# Substitutions in an antibody against peptide deformylase

The target is peptide deformylase: MIKKICLLGDPRLYEVSKEVKQEETEQMKVLQQDLHDTMMEYRRVHHAGRAIAAPQIGVRKRVLYMNTGQPVLFINPVLEFPDMEKMEVLDDCMSFPGLRVWVERYGRCRIHYRDLDWKEYSMELEGDLAELLQHEYDHLDGILATMRARDSRSFVMTDE

The starting antibody Fv, numbered sequentially along each chain: VH: EVQLVESGGGLVQPGGSLRLSCAASGYLIYFRGTHWVRQAPGKGLEWVGMIIPQKDEIRFNPNFKDRFTISADTSKNTAYLQMNSLRAEDTAVYYCATRGVASEAFDYWGQGTLVTVSS VL: DIQMTQSPSSLSASVGDRVTITCKSSQSLYSSKRNKNALAWYQQKPGKAPKLLIYWADKLQSGVPSRFSGSGSGTDFTLTISSLQPEDFATYYCQQYLELPFTFGQGTKVEIK

The two are predicted to dock like this:
């Protein structure tokens, strides 16, 4: 089902999401479909949107969904950083369409997660995908890219 | 945990064909490339080629590219090495391996599968 | 293609010895993109797959004992085992991963005396 996306200023976006329990995996199948449908509708309208976090549709669970060609559901993800190198990026988000923010992200990350069968995976990412998953992971902790702006001049409006 | 398991090795006649499989677990081969490396009995290591499905990228050591092909089935999380027109010098243990994002070196290897080409 | 030459091709040593293996490349392995030398060292025991020891010439892989170390830059690289242990009998390979095709040294066999 296509769900309403929580926009910047919605207090639900600042809440910390709860871990998924193994016995909840059937409900996570429904959540995956909702995240997929919502992201794909956003993509149809805005020609953007490669990932979405559960709190962006008002669900306080530690779940991310990504589809850049292969759908991936991240249950209870944990990020780590193999080194301290950073890059400056212009971040965007479904929760503030038309606004982009200059932020600093790690250039590489490792994400550990479970799938719907409760099997453990890791994914090692750099560059664009590393930025993407850091952005989505932050939503699970109630952190928006607007909160990571370097200063008040870091905000950019999209006119295209 | 990250694991790679090769299969499909065996005895084959010169001029024959064989398909090797590399089944991955603990990660998705769509995002993390699969490499093939071989080792003839009592010899060193030789890089054969690789595939990165996300980038639609396939690369070969020039010594092999007109006889070998590499493919992947991402729904099975499995990469394949198709070997054709096999020669005695293709006798080797064939490994699959993957590269770490920080190291860019081969941090995980399968146990290998033996291919024997005998006349 | 970048050629990799290891020296010696074999050596005999006793437990507790310091062992040094050298690797020379036909071209510099320095990556300007990464500001590092794209050289790895692997250990291989009979019937087993290679195991990564060292990457970026001098970085120790997680889970590898600290008696292993790597050094060098450009075209000349060294793997050192500071105090050889019984489990270190193996063949050691250097590998460049600066450019395709990736290439390996011919190997150095380390045997107990």
């Amino acid at each position: 089902m296509i769900k309403k996306i929580c926009l910047l200023g919605d207090p639900r976006l600042y809440e910390v999401s709860k871990e998924v329990k193994q016995e909840e995996t059937e409900q996570m199948k429904v959540l995956q479909q909702d995240l997929h449908d919502t992201m794909m509708e956003y993509r149809r309208v805005h020609h953007a949107g490669r990932a979405i976090a559960a709190p962006q549709i008002g669900v306080r669970k530690r779940v991310l969904y990504m589809n850049t060609g292969q759908p991936v559901l991240f249950i209870n993800p944990v990020l780590e950083f193999p080194d301290m190198e950073k890059m400056e990026v212009l971040d965007d988000c479904m929760s503030f369409p038309g606004l982009r923010v200059w932020v600093e992200r790690y250039g590489r990350c490792r994400i550990h997660y479970r799938d719907l069968d409760w099997k453990e995976y890791s994914m090692e990412l750099e560059g664009d995908l590393a930025e993407l998953l850091q952005h989505e992971y932050d939503h699970l902790d109630g952190i928006l890219a607007t909160m990571r702006a370097r200063d008040s001049r870091s905000f950019v409006m999209t006119d295209e | 945990e990250v694991q790679l398991v090769e299969s499909g090795g065996g005895l084959v006649q010169p001029g024959g064909s064989l398909r090797l499989s590399c089944a991955a677990s603990g990660y998705l081969i769509y995002f993390r490339g699969t490499h093939w490396v071989r080792q003839a009995p009592g010899k060193g290591l030789e890089w054969v080629g690789m595939i990165i499905p996300q980038k639609d990228e396939i690369r070969f050591n020039p010594n092999f590219k007109d006889r070998f092909t590499i493919s992947a089935d991402t729904s099975k999380n499995t990469a394949y090495l198709q070997m054709n027109s096999l020669r005695a010098e293709d006798t080797a243990v064939y490994y699959c391996a993957t590269r770490g994002v920080a190291s860019e070196a081969f941090d995980y290897w399968g146990q290998g599968t033996l291919v024997t080409v005998s006349s | 293609d970048i050629q990799m030459t290891q020296s010696p091709s074999s050596l005999s040593a006793s437990v507790g010895d310091r062992v040094t293996i050298t690797c020379k490349s036909s071209q510099s392995l320095y990556s300007s993109k990464r500001n590092k030398n794209a050289l790895a060292w692997y250990q291989q025991k009979p019937g087993k797959a290679p195991k990564l020891l060292i990457y970026w010439a001098d970085k120790l892989q997680s889970g590898v004992p600290s008696r292993f170390s790597g050094s060098g830059s450009g075209t000349d690289f060294t793997l050192t085992i500071s105090s050889l242990q019984p489990e270190d009998f193996a063949t050691y390979y250097c590998q460049q991963y600066l450019e395709l095709p990736f290439t390996f040294g011919q190997g150095t066999k380390v045997e107990i005396k």

All structures and outcomes here are computed, and none has been confirmed by experiment.

## Step 1: heavy G26P, heavy Y27S and light R34H

What happens when both chains change? In CDR-H1, heavy G26 makes a backbone-to-backbone hydrogen bond with target S122, and Y27 grazes target Y121 and S122. Light R34 forms a salt bridge with target E126, near the like-charged R108.

Result: The variant is predicted to bind far worse. It has no reliable placement, and this step cannot separate the three effects.

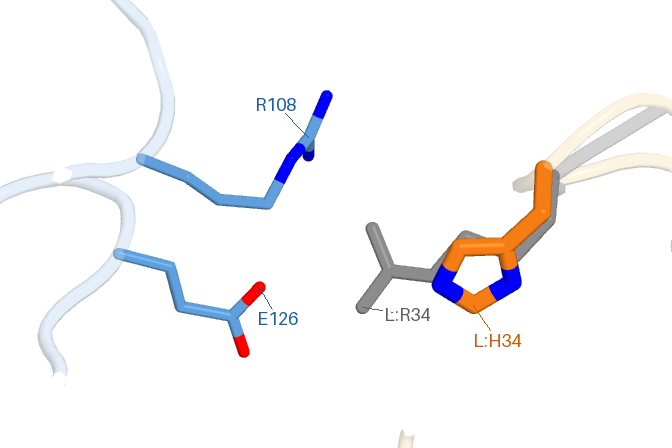
Light R34H near target R108 and E126, overlaid on the earlier pose, with the old side chain gray, the new orange and the target blue. Throughout, dashed lines are the polar contacts of just the one model drawn; the discussion ignores those that don't recur across predictions.

## Step 2: heavy G26P

What does proline do alone, replacing the glycine that bonds to target S122?

Result: Predicted binding is far worse, and the pose is uncertain. Proline has no backbone NH and restricts the chain's shape, either of which could disrupt pairing with the target strand.

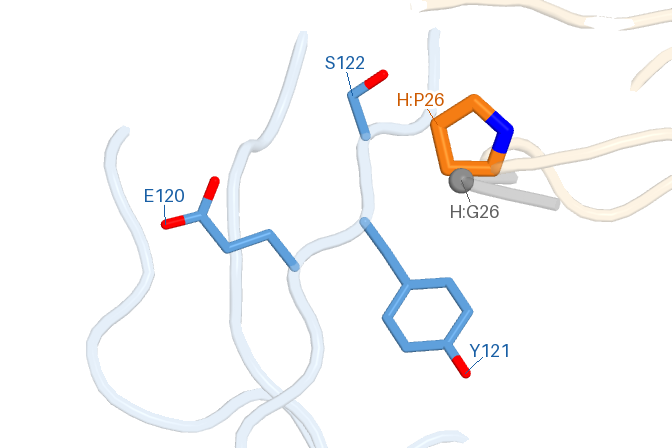
Heavy G26P beside target E120, Y121 and S122.

## Step 3: heavy Y27N, L28P and F31M

Can CDR-H1 take three substitutions together? Heavy Y27 touches the target lightly, L28 rests against target V72 and Y121, and F31 nestles among target M66, V72, M123 and L129.

Result: This combination is predicted to bind far worse, with no dependable pose. Hydrophobic packing or loop shape may suffer, but no single substitution can be blamed.

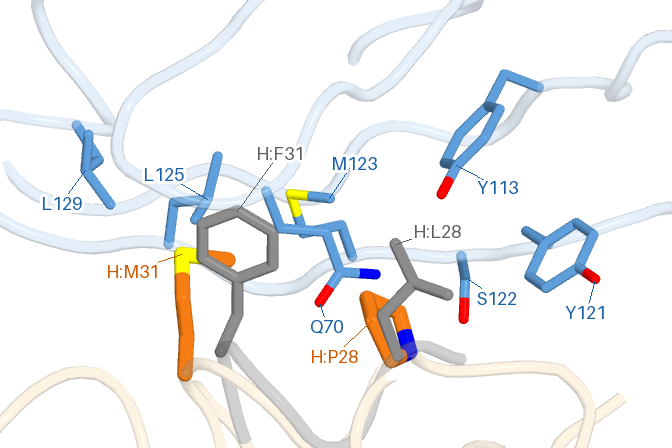
Heavy F31M and L28P overlaid on the earlier pose, near target Y121, M123 and L129.

## Step 4: heavy L28G

Does heavy 28 need a side chain? Glycine removes the one touching target V72 and Y121.

Result: Without it, the antibody is predicted to bind far worse and finds no clear pose. Lost nonpolar contact and a looser loop are plausible causes.

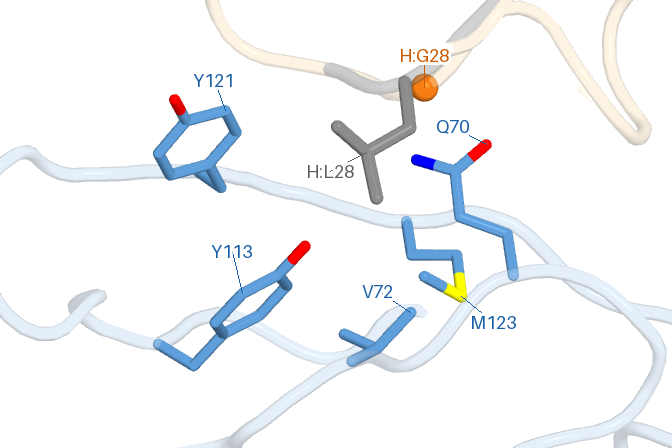
Heavy L28G overlaid on the earlier pose, near target V72 and Y121.

## Step 5: heavy F31Y

What does an added hydroxyl do to the ring lying against target M66, V72, M123 and L129?

Result: The variant is predicted to bind far better and becomes the working design. Heavy Y31 keeps those contacts and adds hydrogen bonds to target T68 and the backbone of Q70. Tyrosine probably suits this hydrophobic patch because a neighboring loop offers polar partners for its tip.

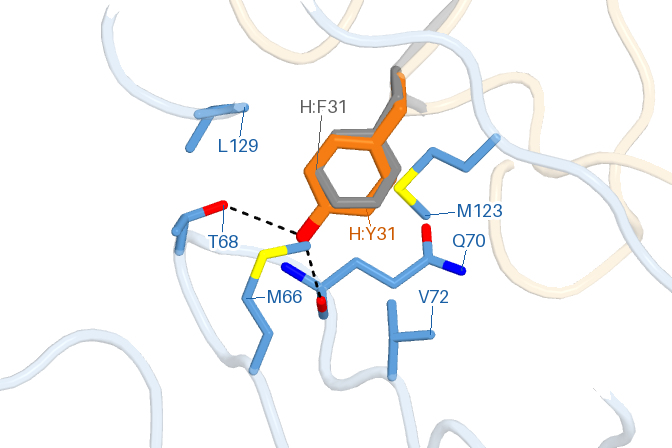
Heavy F31Y among target M66, T68, Q70, V72, M123 and L129.

## Step 6: heavy L28F

How does a larger hydrophobic residue fare where leucine meets target V72 and Y121?

Result: Phenylalanine is predicted to bind far worse than the working design, leaving the pose in doubt. Shape seems to matter as well as hydrophobicity.

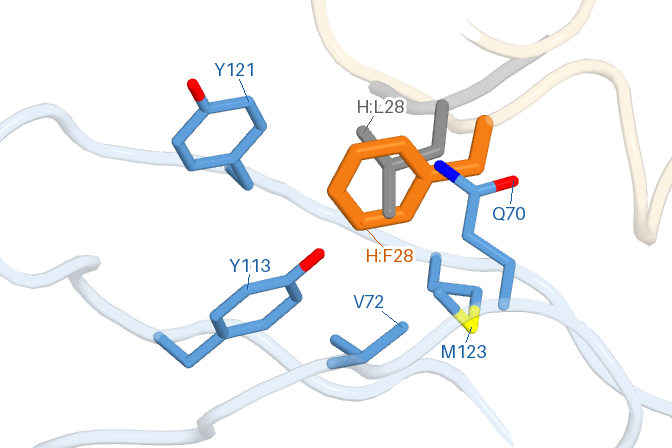
Heavy L28F near target V72, Y113 and Y121.

## Step 7: heavy Y27D

Can a small acidic residue replace heavy Y27, which only brushes target Y121 and S122?

Result: Far worse binding is predicted, without a trustworthy pose. Tyrosine's faint contacts do not explain so large a loss.

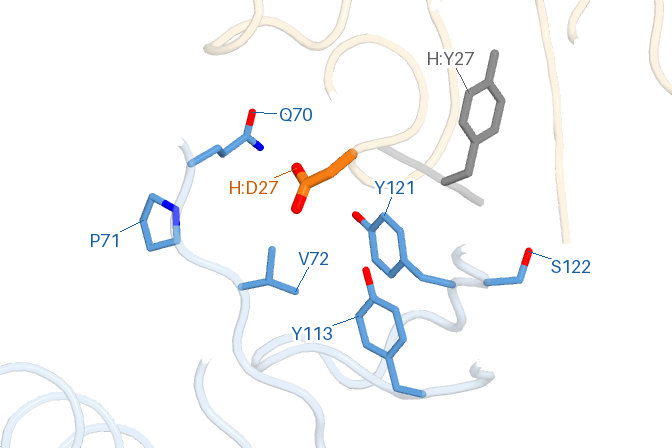
Heavy Y27D overlaid on the earlier pose, near target Y121 and S122.

## Step 8: heavy Y27K

What about a positive charge in place of the same tyrosine, beside target Y121 and S122?

Result: Lysine is also predicted to bind far worse, again with uncertain placement. Since both charges fare poorly, the ring may be supporting the shape of CDR-H1.

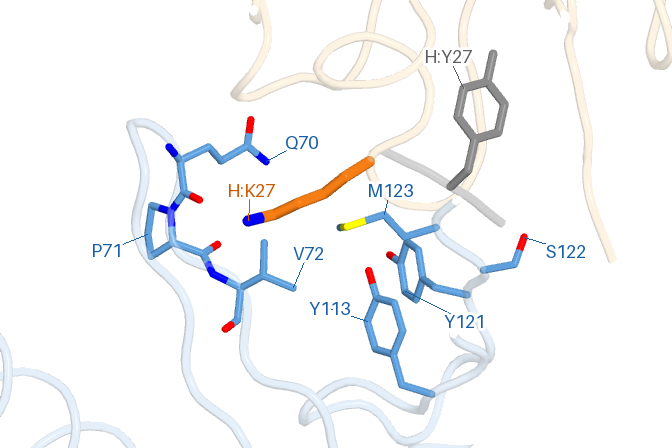
Heavy Y27K overlaid on the earlier pose, near target Y121 and S122.

## Step 9: light R34Y

Light R34, in CDR-L1, pairs with target E126 but lies close to positive R108. What does a neutral ring do there?

Result: The antibody is predicted to bind far worse. Tyrosine only skims target E85, R108 and E126, suggesting that the salt bridge outweighs any repulsion.

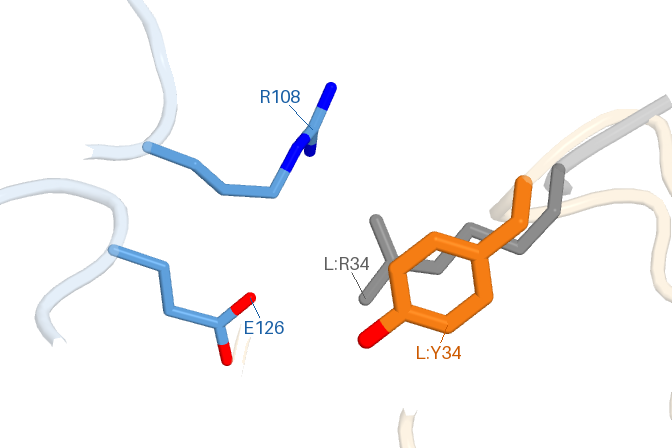
Light R34Y beside target R108 and E126.

## Step 10: heavy G26T

Can threonine, which retains a backbone NH, stand in for the glycine bonded to target S122?

Result: It is predicted to bind worse, although the hydrogen bond survives. Taken with proline, this hints that the loop prefers glycine's small size or backbone freedom.

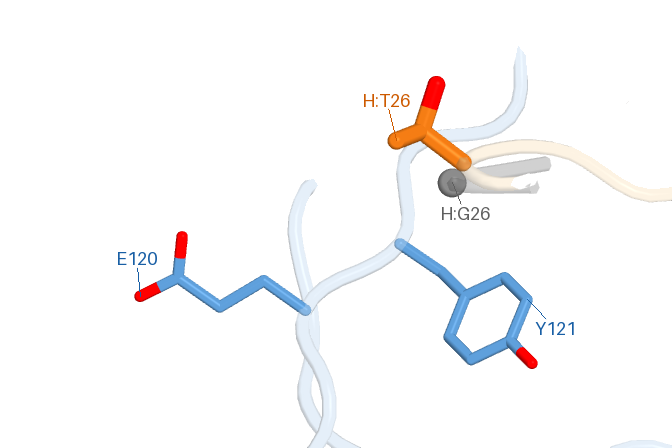
Heavy G26T beside target E120 and Y121.

## Step 11: heavy R32Q, I52F and Q54F

What follows from changing CDR-H1 and CDR-H2 together? Heavy R32 forms a salt bridge with target E124, I52 has no lasting target contact, and Q54 grazes the target's helical L129.

Result: The trio is predicted to bind better and is carried forward. Heavy Q32 lies against target E124, F54 packs against L129, and F52 still lacks steady contact. Heavy K55 gains a salt bridge with target E126. Meanwhile, heavy V101 loses contact with target L125 and E126, and heavy D107 no longer sits near like-charged E124. Added packing and better charge pairing may both help, but the substitutions cannot be credited separately here.

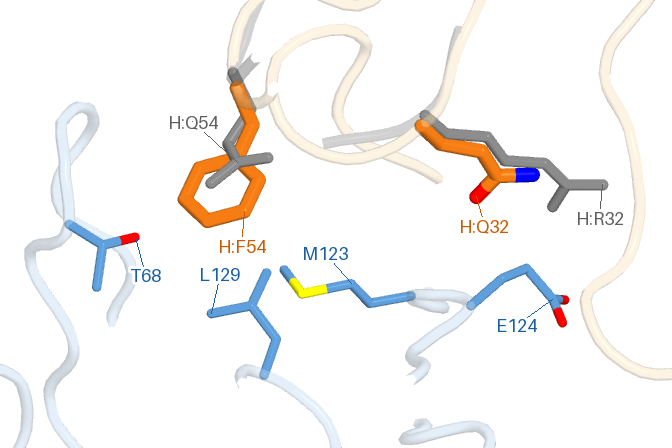
Heavy Q54F and R32Q with target T68, M123, E124 and L129.

## Step 12: heavy G100W

What does a bulky ring do in CDR-H3, where glycine hardly reaches target E124?

Result: The variant is predicted to bind about equally well, so glycine stays. Heavy W100 contacts target R110, S122, M123 and E124, and heavy V101 regains L125 and E126. Heavy Q32 trades packing for a hydrogen bond to target E124's backbone, while heavy K55 loses its salt bridge. Gains and losses apparently cancel.

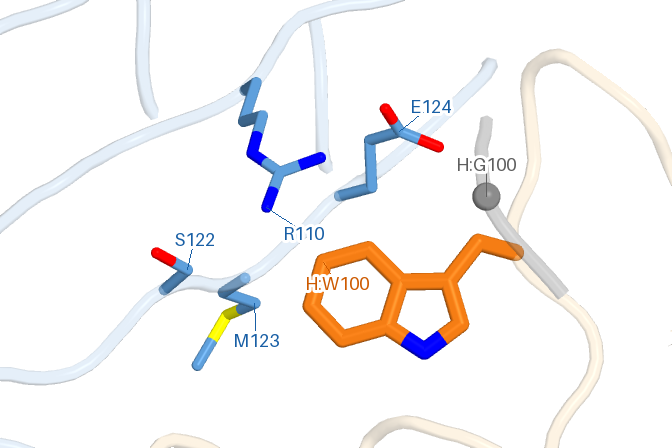
Heavy G100W against target R110, S122, M123 and E124.

## Step 13: heavy L28E

Can glutamate take leucine's place against target V72 and Y121?

Result: The charged variant is predicted to bind far worse and has no convincing pose. Shedding water from a carboxylate to meet this largely nonpolar surface is probably costly.

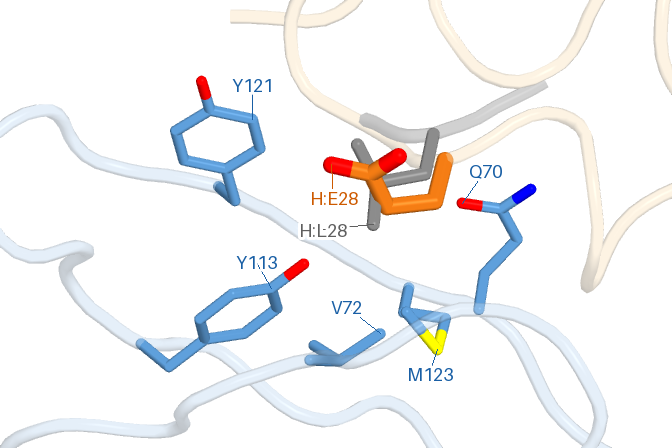
Heavy L28E near target V72, Y121 and M123.

## Step 14: heavy Y31S

Is a hydroxyl enough without the ring? Heavy Y31 contacts target M66, V72, M123 and L129 and bonds to T68 and Q70.

Result: With serine, predicted binding is far worse and placement unreliable. It is likely too short to fill the patch or reach tyrosine's polar partners.

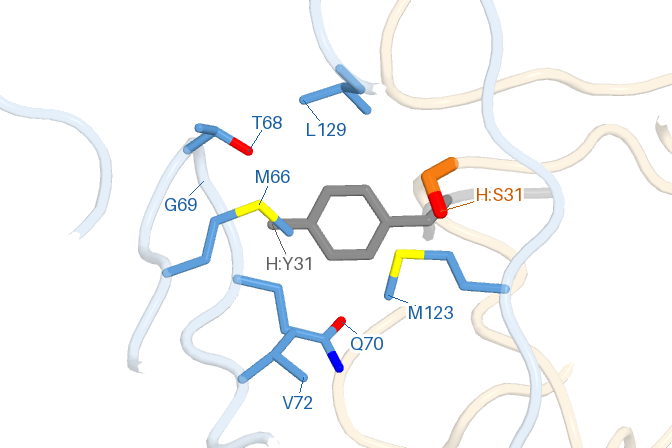
Heavy Y31S overlaid on the earlier pose, near target M66, T68, Q70 and L129.

## Step 15: heavy Q32R

What happens if arginine returns where glutamine now rests against target E124?

Result: The reversal is predicted to bind worse. Heavy R32 touches target E124 without restoring the original salt bridge, and heavy V101 regains contact with target E126. Glutamine is thus favored in this background, perhaps because arginine's charge goes unpaired.

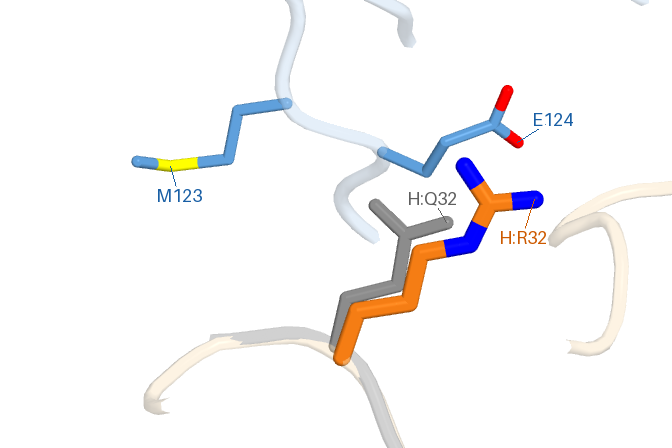
Heavy Q32R beside target M123 and E124.

## Step 16: heavy L28Q

How does a polar but uncharged residue compare with leucine against target V72 and Y121?

Result: Glutamine is predicted to bind far worse. It touches target V72 and M123 but loses Y121. Heavy Y31 and Q32 gain hydrogen bonds to the backbone of target T68 and E124, respectively, and heavy F54 reaches T68. These apparently cannot make up for leucine's nonpolar fit.

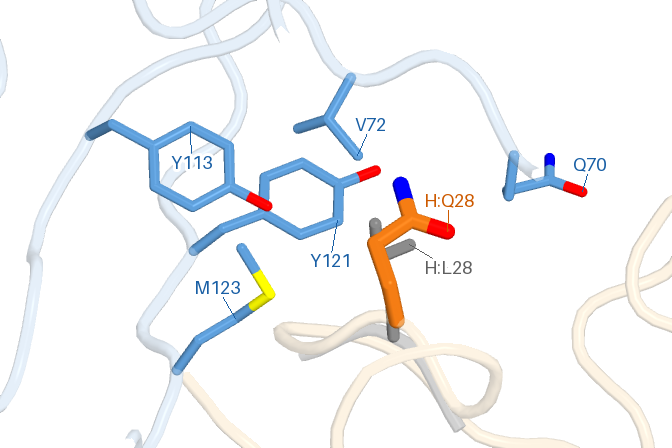
Heavy L28Q near target V72, Y121 and M123.

## The final design

The best design comes from step 11 and carries heavy F31Y, R32Q, I52F and Q54F. It is predicted to bind far better than the start, with a confidently modelled interface.

Its sequence: VH: EVQLVESGGGLVQPGGSLRLSCAASGYLIYYQGTHWVRQAPGKGLEWVGMIFPFKDEIRFNPNFKDRFTISADTSKNTAYLQMNSLRAEDTAVYYCATRGVASEAFDYWGQGTLVTVSS VL: DIQMTQSPSSLSASVGDRVTITCKSSQSLYSSKRNKNALAWYQQKPGKAPKLLIYWADKLQSGVPSRFSGSGSGTDFTLTISSLQPEDFATYYCQQYLELPFTFGQGTKVEIK

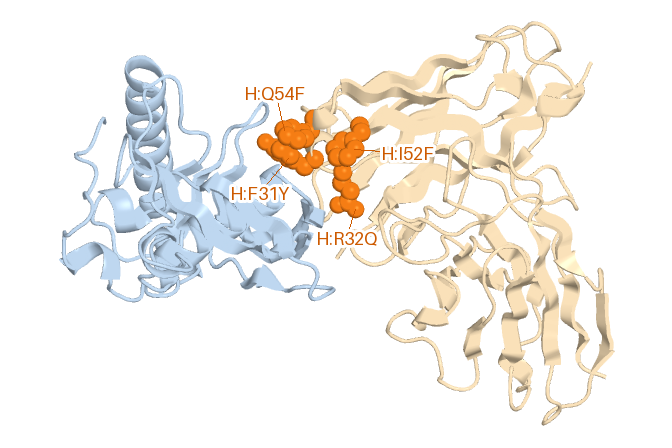
The final complex, target pale blue and antibody pale orange, with side chains that differ from the start as orange spheres.

## What this target wants

The predictions favor an interface carried by CDR-H1. Tyrosine at heavy 31 covers target M66, V72, M123 and L129 while bonding to T68 and Q70. At heavy 28, against target V72 and Y121, leucine beats smaller, larger, polar and charged alternatives. Heavy 26 favors glycine for backbone pairing with target S122, and heavy 27 favors tyrosine despite its light contact.

Around that core, the modelled preference is glutamine at heavy 32 against target E124, and arginine at light 34 pairing with target E126. Heavy K55 also pairs with E126, and heavy V101 makes a backbone hydrogen bond to target E124. Phenylalanine at heavy 54 meets target L129, though neither it nor heavy F52 is tested alone.

The predictions argue against proline at heavy 26, charge at heavy 27 or 28, losing the ring at heavy 31, and giving up light R34's salt bridge. Extra contacts alone, as with tryptophan at heavy 100, need not improve predicted binding.